The starting design is a nanobody modelled against eL20, an archaeal protein of the large ribosomal subunit. It lays CDR1 along a strand of the target, with CDR2 and CDR3 adding contacts nearby. Every structure and outcome here is computed, so better and worse reflect a predicted interface and never a measured affinity.

Target sequence: MKPYIVEGYYPLPGGRQNFRKEVAAENEDEALEKVYSLIGSNHKVKRRFIRILSVREITPDEVRNPLVRFLVGDKKS

Starting nanobody: QVQLQESGGGLVQAGGSLRLSCAASGSIGRLYYMTWYRQAPGKQREWVATMDSRGNIDYASSVEGRFTLSRDNAKNTVYLQMNSLKPEDTAVYYCNLDDLNGNYWGQGTQVTVSS

The two are predicted to dock like this:
């Protein structure tokens, strides 16, 4: 698994909510799917309203989320 | 910097068709959203349709089935095909691009639908 950062926003009344999420995934498409599911589940936002502005693989040193660090620190990674 | 140039507006009779173009130039992020908005005199700006860089498209209910959004990737150009036009579609149509670097607007193109 590789660590990714995904940035974007979703709408709120009168504005938008920015987000920056770390996820562990095998590739960029999987990372995006995890973030869509996470945002949609937590905020009851339909996928069509979630805007993704950036997705990139990060280095282990950049990882701040402990669960992500654990998952990418696996023996295979 | 991104620059947007709309074209294709004009005067058309009700029931007619027009095709708008929005050509994007400059440094565009890999992930982006291109959106058409419209604004009629004395009204608030209204969302019309959006296409993302992955090709997903969404329409406002007021235009769905009549308007079609498409893209020419080689030219970084988005087209809005407007069919079965109604006088209520009369507005200035604005193209917008949203990416990691910013939010960019064109100057707009006038569409006038006569009854």
């Amino acid at each position: 698994m590789k660590p990714y950062i995904v940035e974007g926003y979703y709408p709120l009344p009168g504005g938008r909510q920015n987000f920056r999420k770390e996820v562990a995934a095998e590739n960029e498409d999987e990372a995006l799917e995890k973030v869509y599911s996470l945002i949609g589940s937590n905020h009851k936002v339909k996928r069509r309203f979630i805007r993704i502005l950036s997705v990139r693989e990060i280095t282990p040193d950049e990882v701040r989320n402990p669960l992500v660090r654990f998952l990418v620190g696996d023996k295979k990674s | 910097q991104v620059q947007l140039q709309e074209s294709g507006g004009g005067l058309v009779q009700a029931g007619g068709s027009l095709r708008l173009s929005c050509a994007a130039s400059g440094s565009i992020g890999r992930l982006y959203y291109m959106t058409w908005y419209r604004q009629a005199p004395g009204k608030q700006r209204e969302w019309v349709a959006t296409m993302d860089s992955r090709g997903n498209i969404d329409y406002a209910s007021s235009v769905e089935g009549r308007f079609t959004l498409s893209r020419d990737n080689a030219k970084n150009t988005v087209y809005l095909q407007m069919n079965s036009l109604k006088p209520e579609d009369t507005a200035v149509y604005y193209c917008n691009l949203d990416d990691l670097n910013g939010n960019y607007w064109g100057q707009g193109t006038q569409v006038t639908v006569s009854s």

Numbering runs sequentially along each chain, not by an antibody scheme, and mutations are always in the nanobody. Its L31 and Y33 cover the target strand from R51 to V55. Around them, the nanobody's R30, D58 and D98 form salt bridges with the target's E28, R48 and R51, respectively.

The first variant combines R30H and Y33L in CDR1. Besides pairing with target E28, R30 hydrogen-bonds to the backbone of target V55, while Y33 lies against target R51, I52 and L53 and hydrogen-bonds to the I52 backbone. The variant is predicted to bind far worse and has no reliable placement on the target. Histidine is short and mostly neutral, and leucine lacks tyrosine's ring, so either could be responsible.

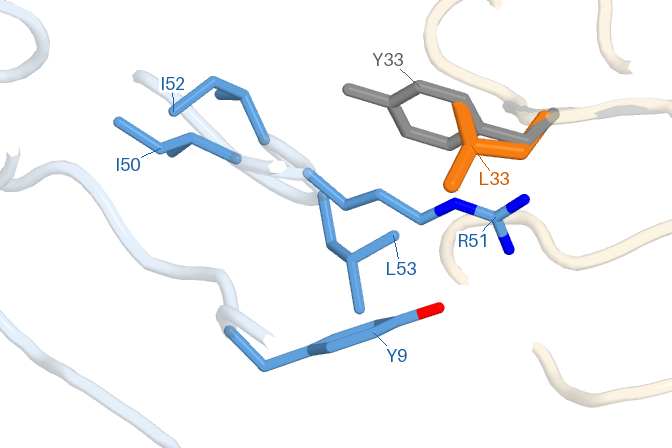
Y33L overlaid on the earlier pose near target R51, I52 and L53, with the old side chain gray, the new one orange and target residues blue. These views use one predicted model apiece and draw its polar contacts as dashes; the description keeps to bonds found in a majority of the models.

R30G, by itself, removes the side chain that reaches target E28. Computed binding drops sharply, and the model no longer settles on a pose. The missing salt bridge is a likely cause, though glycine may also loosen the loop.

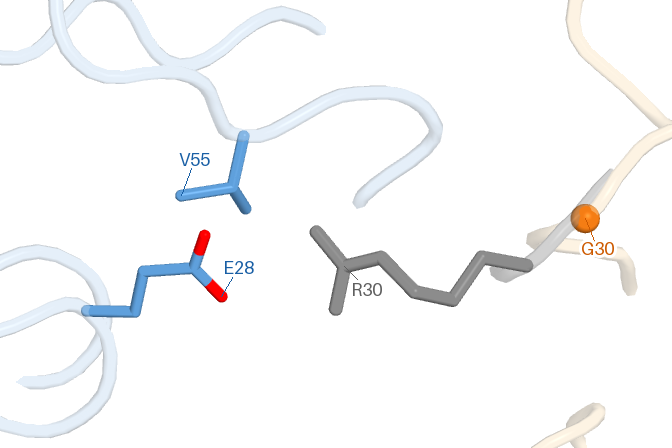
R30G with target E28 and V55.

R30S puts a small polar residue in place of the same arginine, next to target E28 and V55. It ranks far worse, with its docking uncertain. Serine can hydrogen-bond, but presumably lacks the reach and charge that the glutamate calls for.

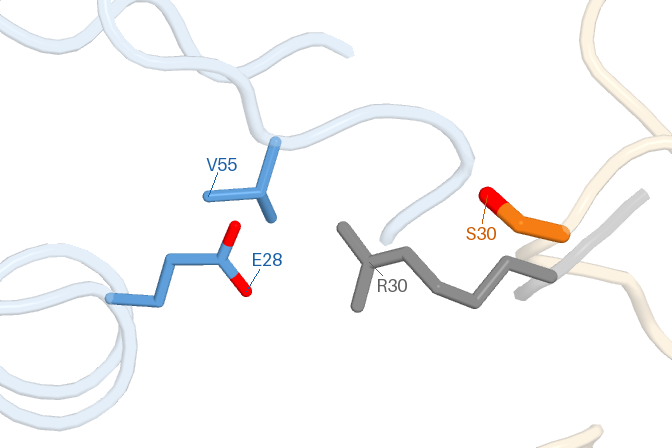
R30S beside target E28 and V55.

Y59F in CDR2 comes paired with D99L in CDR3. Y59 only grazes target R48, and D99 only grazes target L53. Predicted binding is reduced. F59 makes no consistent contact and L99 still just brushes L53, so the added hydrophobicity seems to buy nothing, but such marginal contacts do not explain the decline.

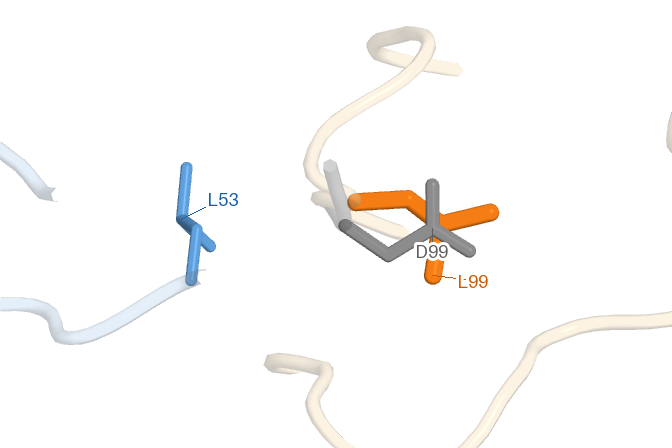
D99L near target L53.

L100Y enlarges a CDR3 residue that rests against target S54. Predicted binding is essentially unchanged, and the starting design stays in place. The tyrosine rests on the same serine, suggesting that there is room for a ring here but little for it to gain.

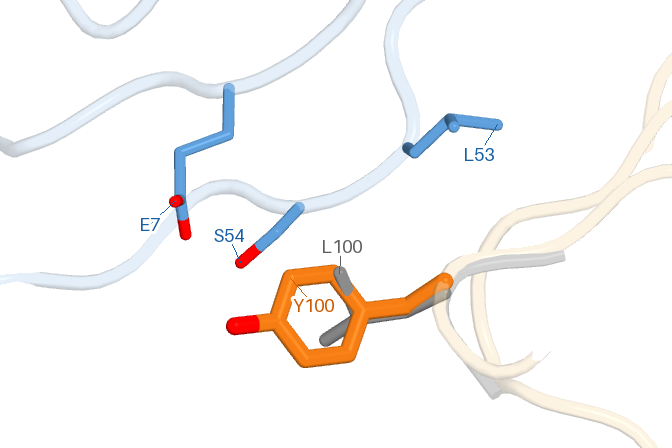
L100Y with target E7, L53 and S54.

R30D and Y33F together alter the partner of target E28 and the ring lying over target R51 to L53. The pair ranks far worse and yields no dependable pose. An aspartate facing E28 would probably be repelled, so we cannot tell whether losing the tyrosine hydroxyl matters.

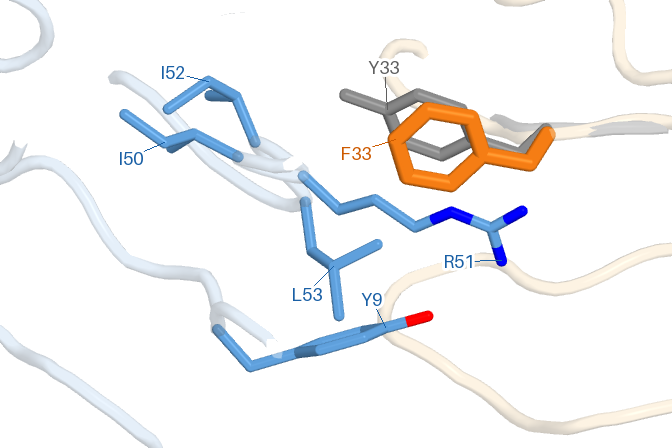
Y33F superimposed on the earlier pose, with target R51, I52 and L53.

Another variant joins Y33I to D98I. Y33 covers the target strand, and D98 in CDR3 both pairs with target R51 and hydrogen-bonds to target Y9. Computed binding falls steeply, and the orientation becomes uncertain. Isoleucine supplies neither a flat ring nor a negative charge, so R51 probably loses good partners at both positions.

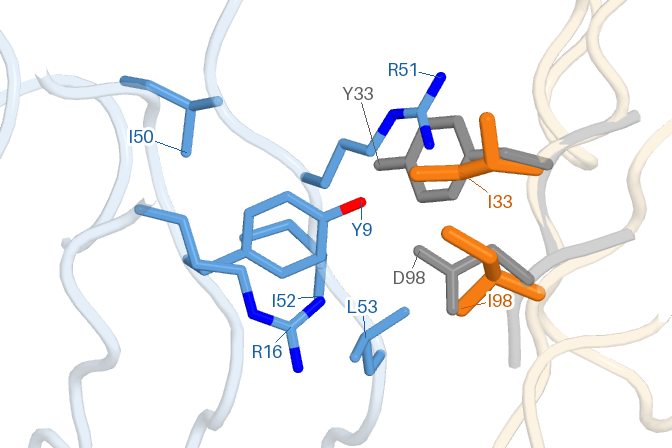
Y33I and D98I laid onto the earlier pose, near target Y9, R51, I52 and L53.

R30K exchanges one positive side chain for another at the contact with target E28 and V55. It is predicted to bind worse, although the decline is smaller than with glycine or serine. No trustworthy pose emerges. Keeping the charge may soften the loss, while in this background arginine's longer reach or extra hydrogen-bond donors may still count.

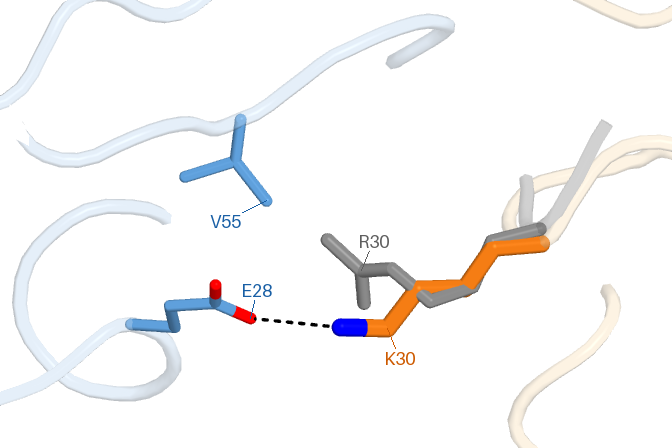
R30K next to target E28 and V55.

L31E changes the CDR1 leucine that spans target I52, L53, S54 and V55. Predicted binding is greatly reduced, with no convincing docking. The likely cost is stripping water from a carboxylate to set it against a largely nonpolar patch.

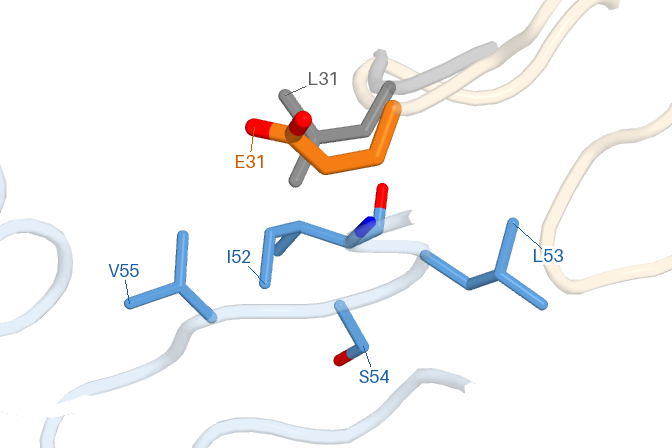
L31E overlaid on the earlier pose, along target I52 to V55.

R30M replaces the arginine at target E28 with a long, neutral side chain. It ranks far worse, and its position on the target is unresolved. Length alone is evidently insufficient, which points to the positive charge as an important ingredient.

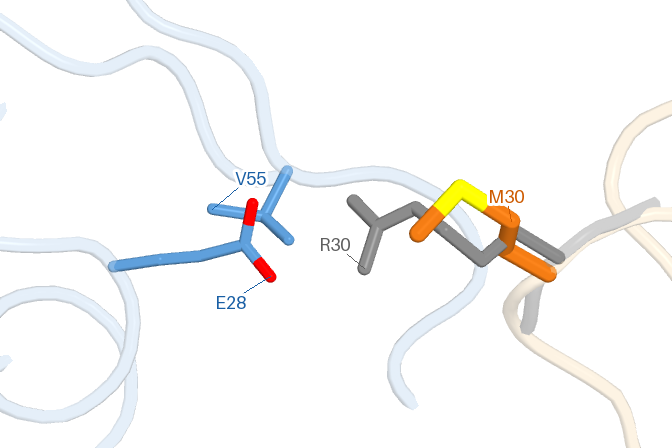
R30M superimposed on the earlier pose, with target E28 and V55.

Y33A trims the tyrosine over target R51, I52 and L53 to a methyl group. The design is predicted to bind much worse and loses its defined pose. As a single mutation, this shows that the tyrosine matters in its own right, probably by supplying a broad surface against the strand.

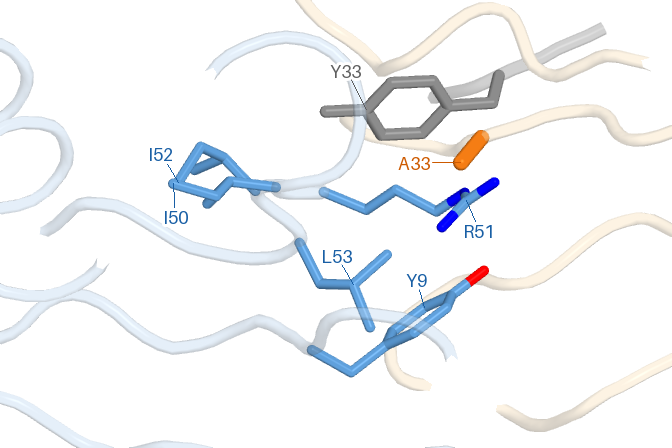
Y33A facing target R51, I52 and L53.

T35R changes a CDR1 threonine that hydrogen-bonds to target R51. Computed binding goes down heavily, and no reliable complex is found. A bulky positive residue would plausibly crowd and repel R51, and compete with it for the nanobody's D98.

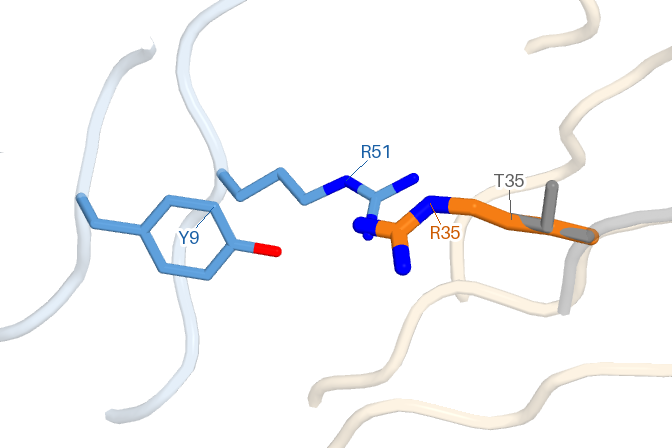
T35R laid onto the earlier pose, near target Y9 and R51.

D98E lengthens by one methylene the acid that engages target R51 and Y9. It is predicted to bind far better and becomes the best design so far, so E98 is carried forward. The glutamate keeps both the salt bridge and the hydrogen bond, and adds close contact with target Y9 and L53. The extra carbon probably fills space against them while letting the carboxylate reach its partners more comfortably.

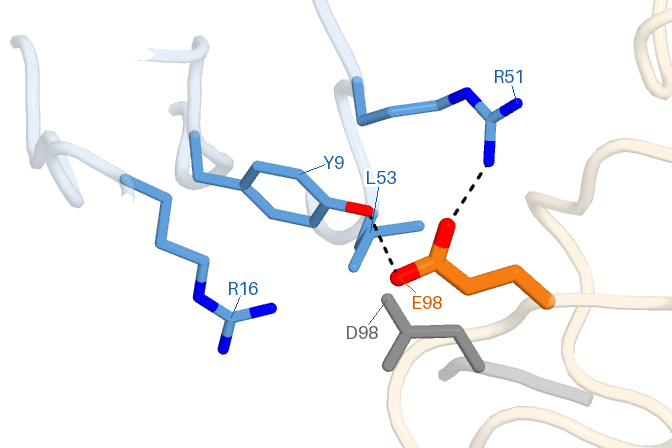
D98E among target Y9, R16, R51 and L53.

On that background, L31F is combined with R54K. L31 lies along target I52 to V55, while the nanobody's R54, in CDR2, leans on target L32 and pairs with target E33, close to the like charge of target R47. The variant ranks far worse. F31 keeps the strand contacts and reaches L32, but K54 holds no consistent contact. The nanobody's R30 also loses its hydrogen bond to target V55, and Y33 loses its hydrogen bond to target Y36 and its contact with L53. The larger ring may displace CDR1, or the lysine may release the helix, and this pair cannot separate the two.

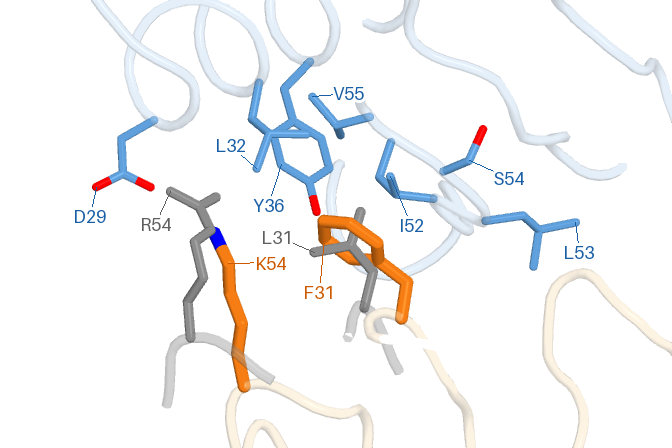
L31F and R54K, with target L32, Y36 and I52 to V55.

R30K is tried again, now in the E98 design and together with I57A. R30 still engages target E28 and V55, whereas I57 in CDR2 has no lasting target contact. Predicted binding is improved, and both mutations join E98 in the best design so far. K30 preserves the salt bridge and the backbone hydrogen bond, A57 stays off the target, and the nanobody's L31 gains contact with target L32. Since lysine alone ranked worse earlier, it cannot simply take the credit. E98 may make it tolerable, or A57 may allow a small adjustment of the loops.

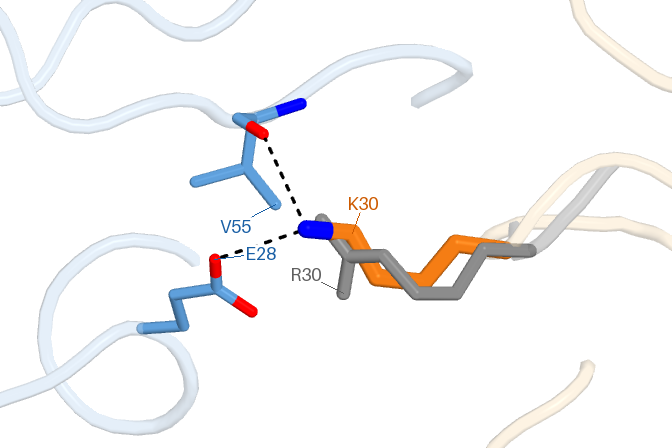
R30K with target E28 and V55.

From there, K30M and D58E change two salt bridges, that of K30 with target E28 and that of D58 with target R48. Computed binding goes far down, leaving the pose undetermined. Methionine at position 30 already fared poorly alone, so the lost charge could account for this, and the effect of the longer acid remains open.

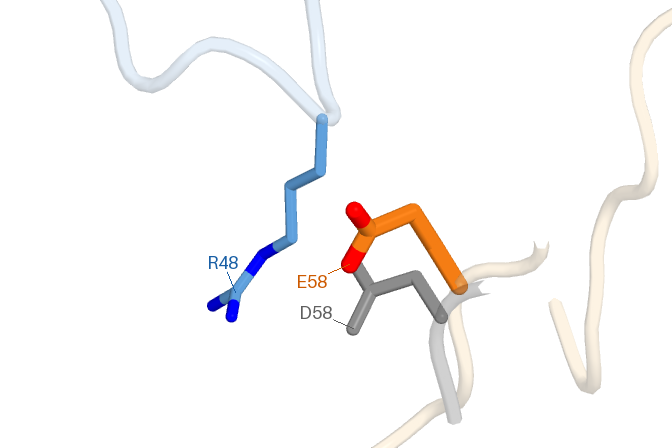
D58E beside target R48.

Y33N is paired with L100T. In the best design so far, Y33 hydrogen-bonds to target Y36 and the I52 backbone and lies against R51 and L53, while L100 also touches target L53. The variant is predicted to bind much worse and does not dock convincingly. Both replacements are smaller and more polar, and probably leave L53 poorly covered.

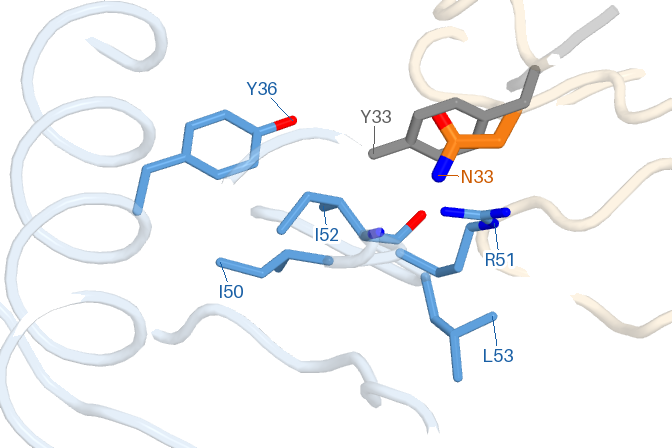
Y33N with target Y36, R51, I52 and L53.

Y33S and T50S shrink that same tyrosine and a CDR2 threonine that only brushes target R51. The result ranks far worse, without a well-defined pose. Given Y33A, the missing ring is the likelier cause, since a serine hydroxyl sits too near the backbone to stand in for tyrosine.

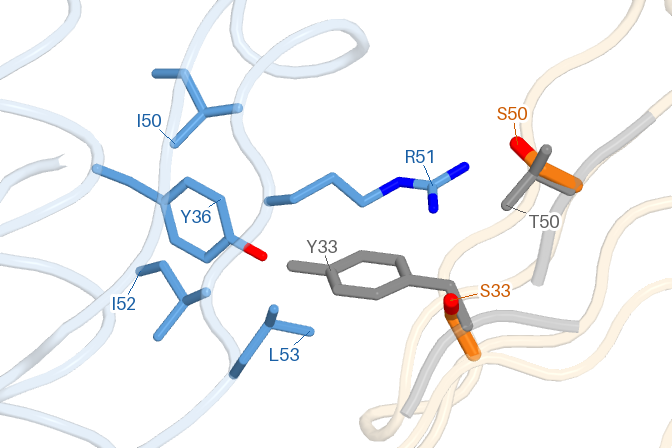
Y33S and T50S overlaid on the earlier pose, near target Y36, R51, I52 and L53.

K30S with L100E replaces the lysine paired with target E28 and the leucine touching target L53. Predicted binding is sharply reduced, and the placement is unreliable. Serine at position 30 was already costly alone. A charge beside L53 may add to the loss, but that is not tested separately.

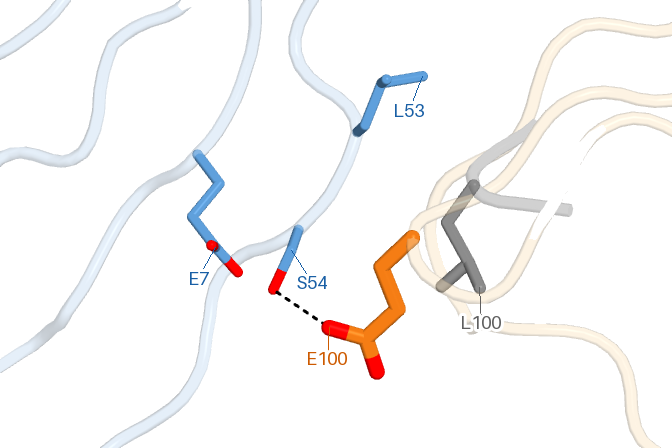
L100E near target E7, L53 and S54.

The best design overall carries R30K, I57A and D98E. It ranks far better than the start, and its interface is predicted with confidence.

Final nanobody: QVQLQESGGGLVQAGGSLRLSCAASGSIGKLYYMTWYRQAPGKQREWVATMDSRGNADYASSVEGRFTLSRDNAKNTVYLQMNSLKPEDTAVYYCNLEDLNGNYWGQGTQVTVSS

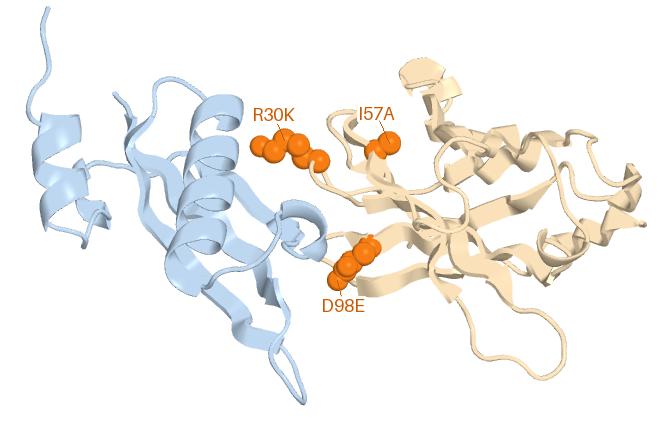
The final complex, with the target pale blue, the nanobody pale orange and the side chains that differ from the start as orange spheres.

The predictions favor a binder that covers the target's R51 to V55 strand and matches the charges around it. On the nanobody, that means leucine at 31, tyrosine at 33, and glutamate at 98 to pair with target R51 while lying against Y9 and L53, which is the clearest single gain. Position 30 needs a long, positive side chain for target E28, with arginine preferred in the starting design and lysine working alongside A57 and E98.

The nanobody's R54 against target L32 and E33, and its D58 and framework W47 against target R48, complete the modelled interface, though none is tested alone. Position 100 accepts leucine or, in the starting design, tyrosine. The changes to avoid are a neutral or acidic residue at 30, a charge like glutamate's at 31, loss of the ring at 33, and a bulky positive residue at 35 facing target R51.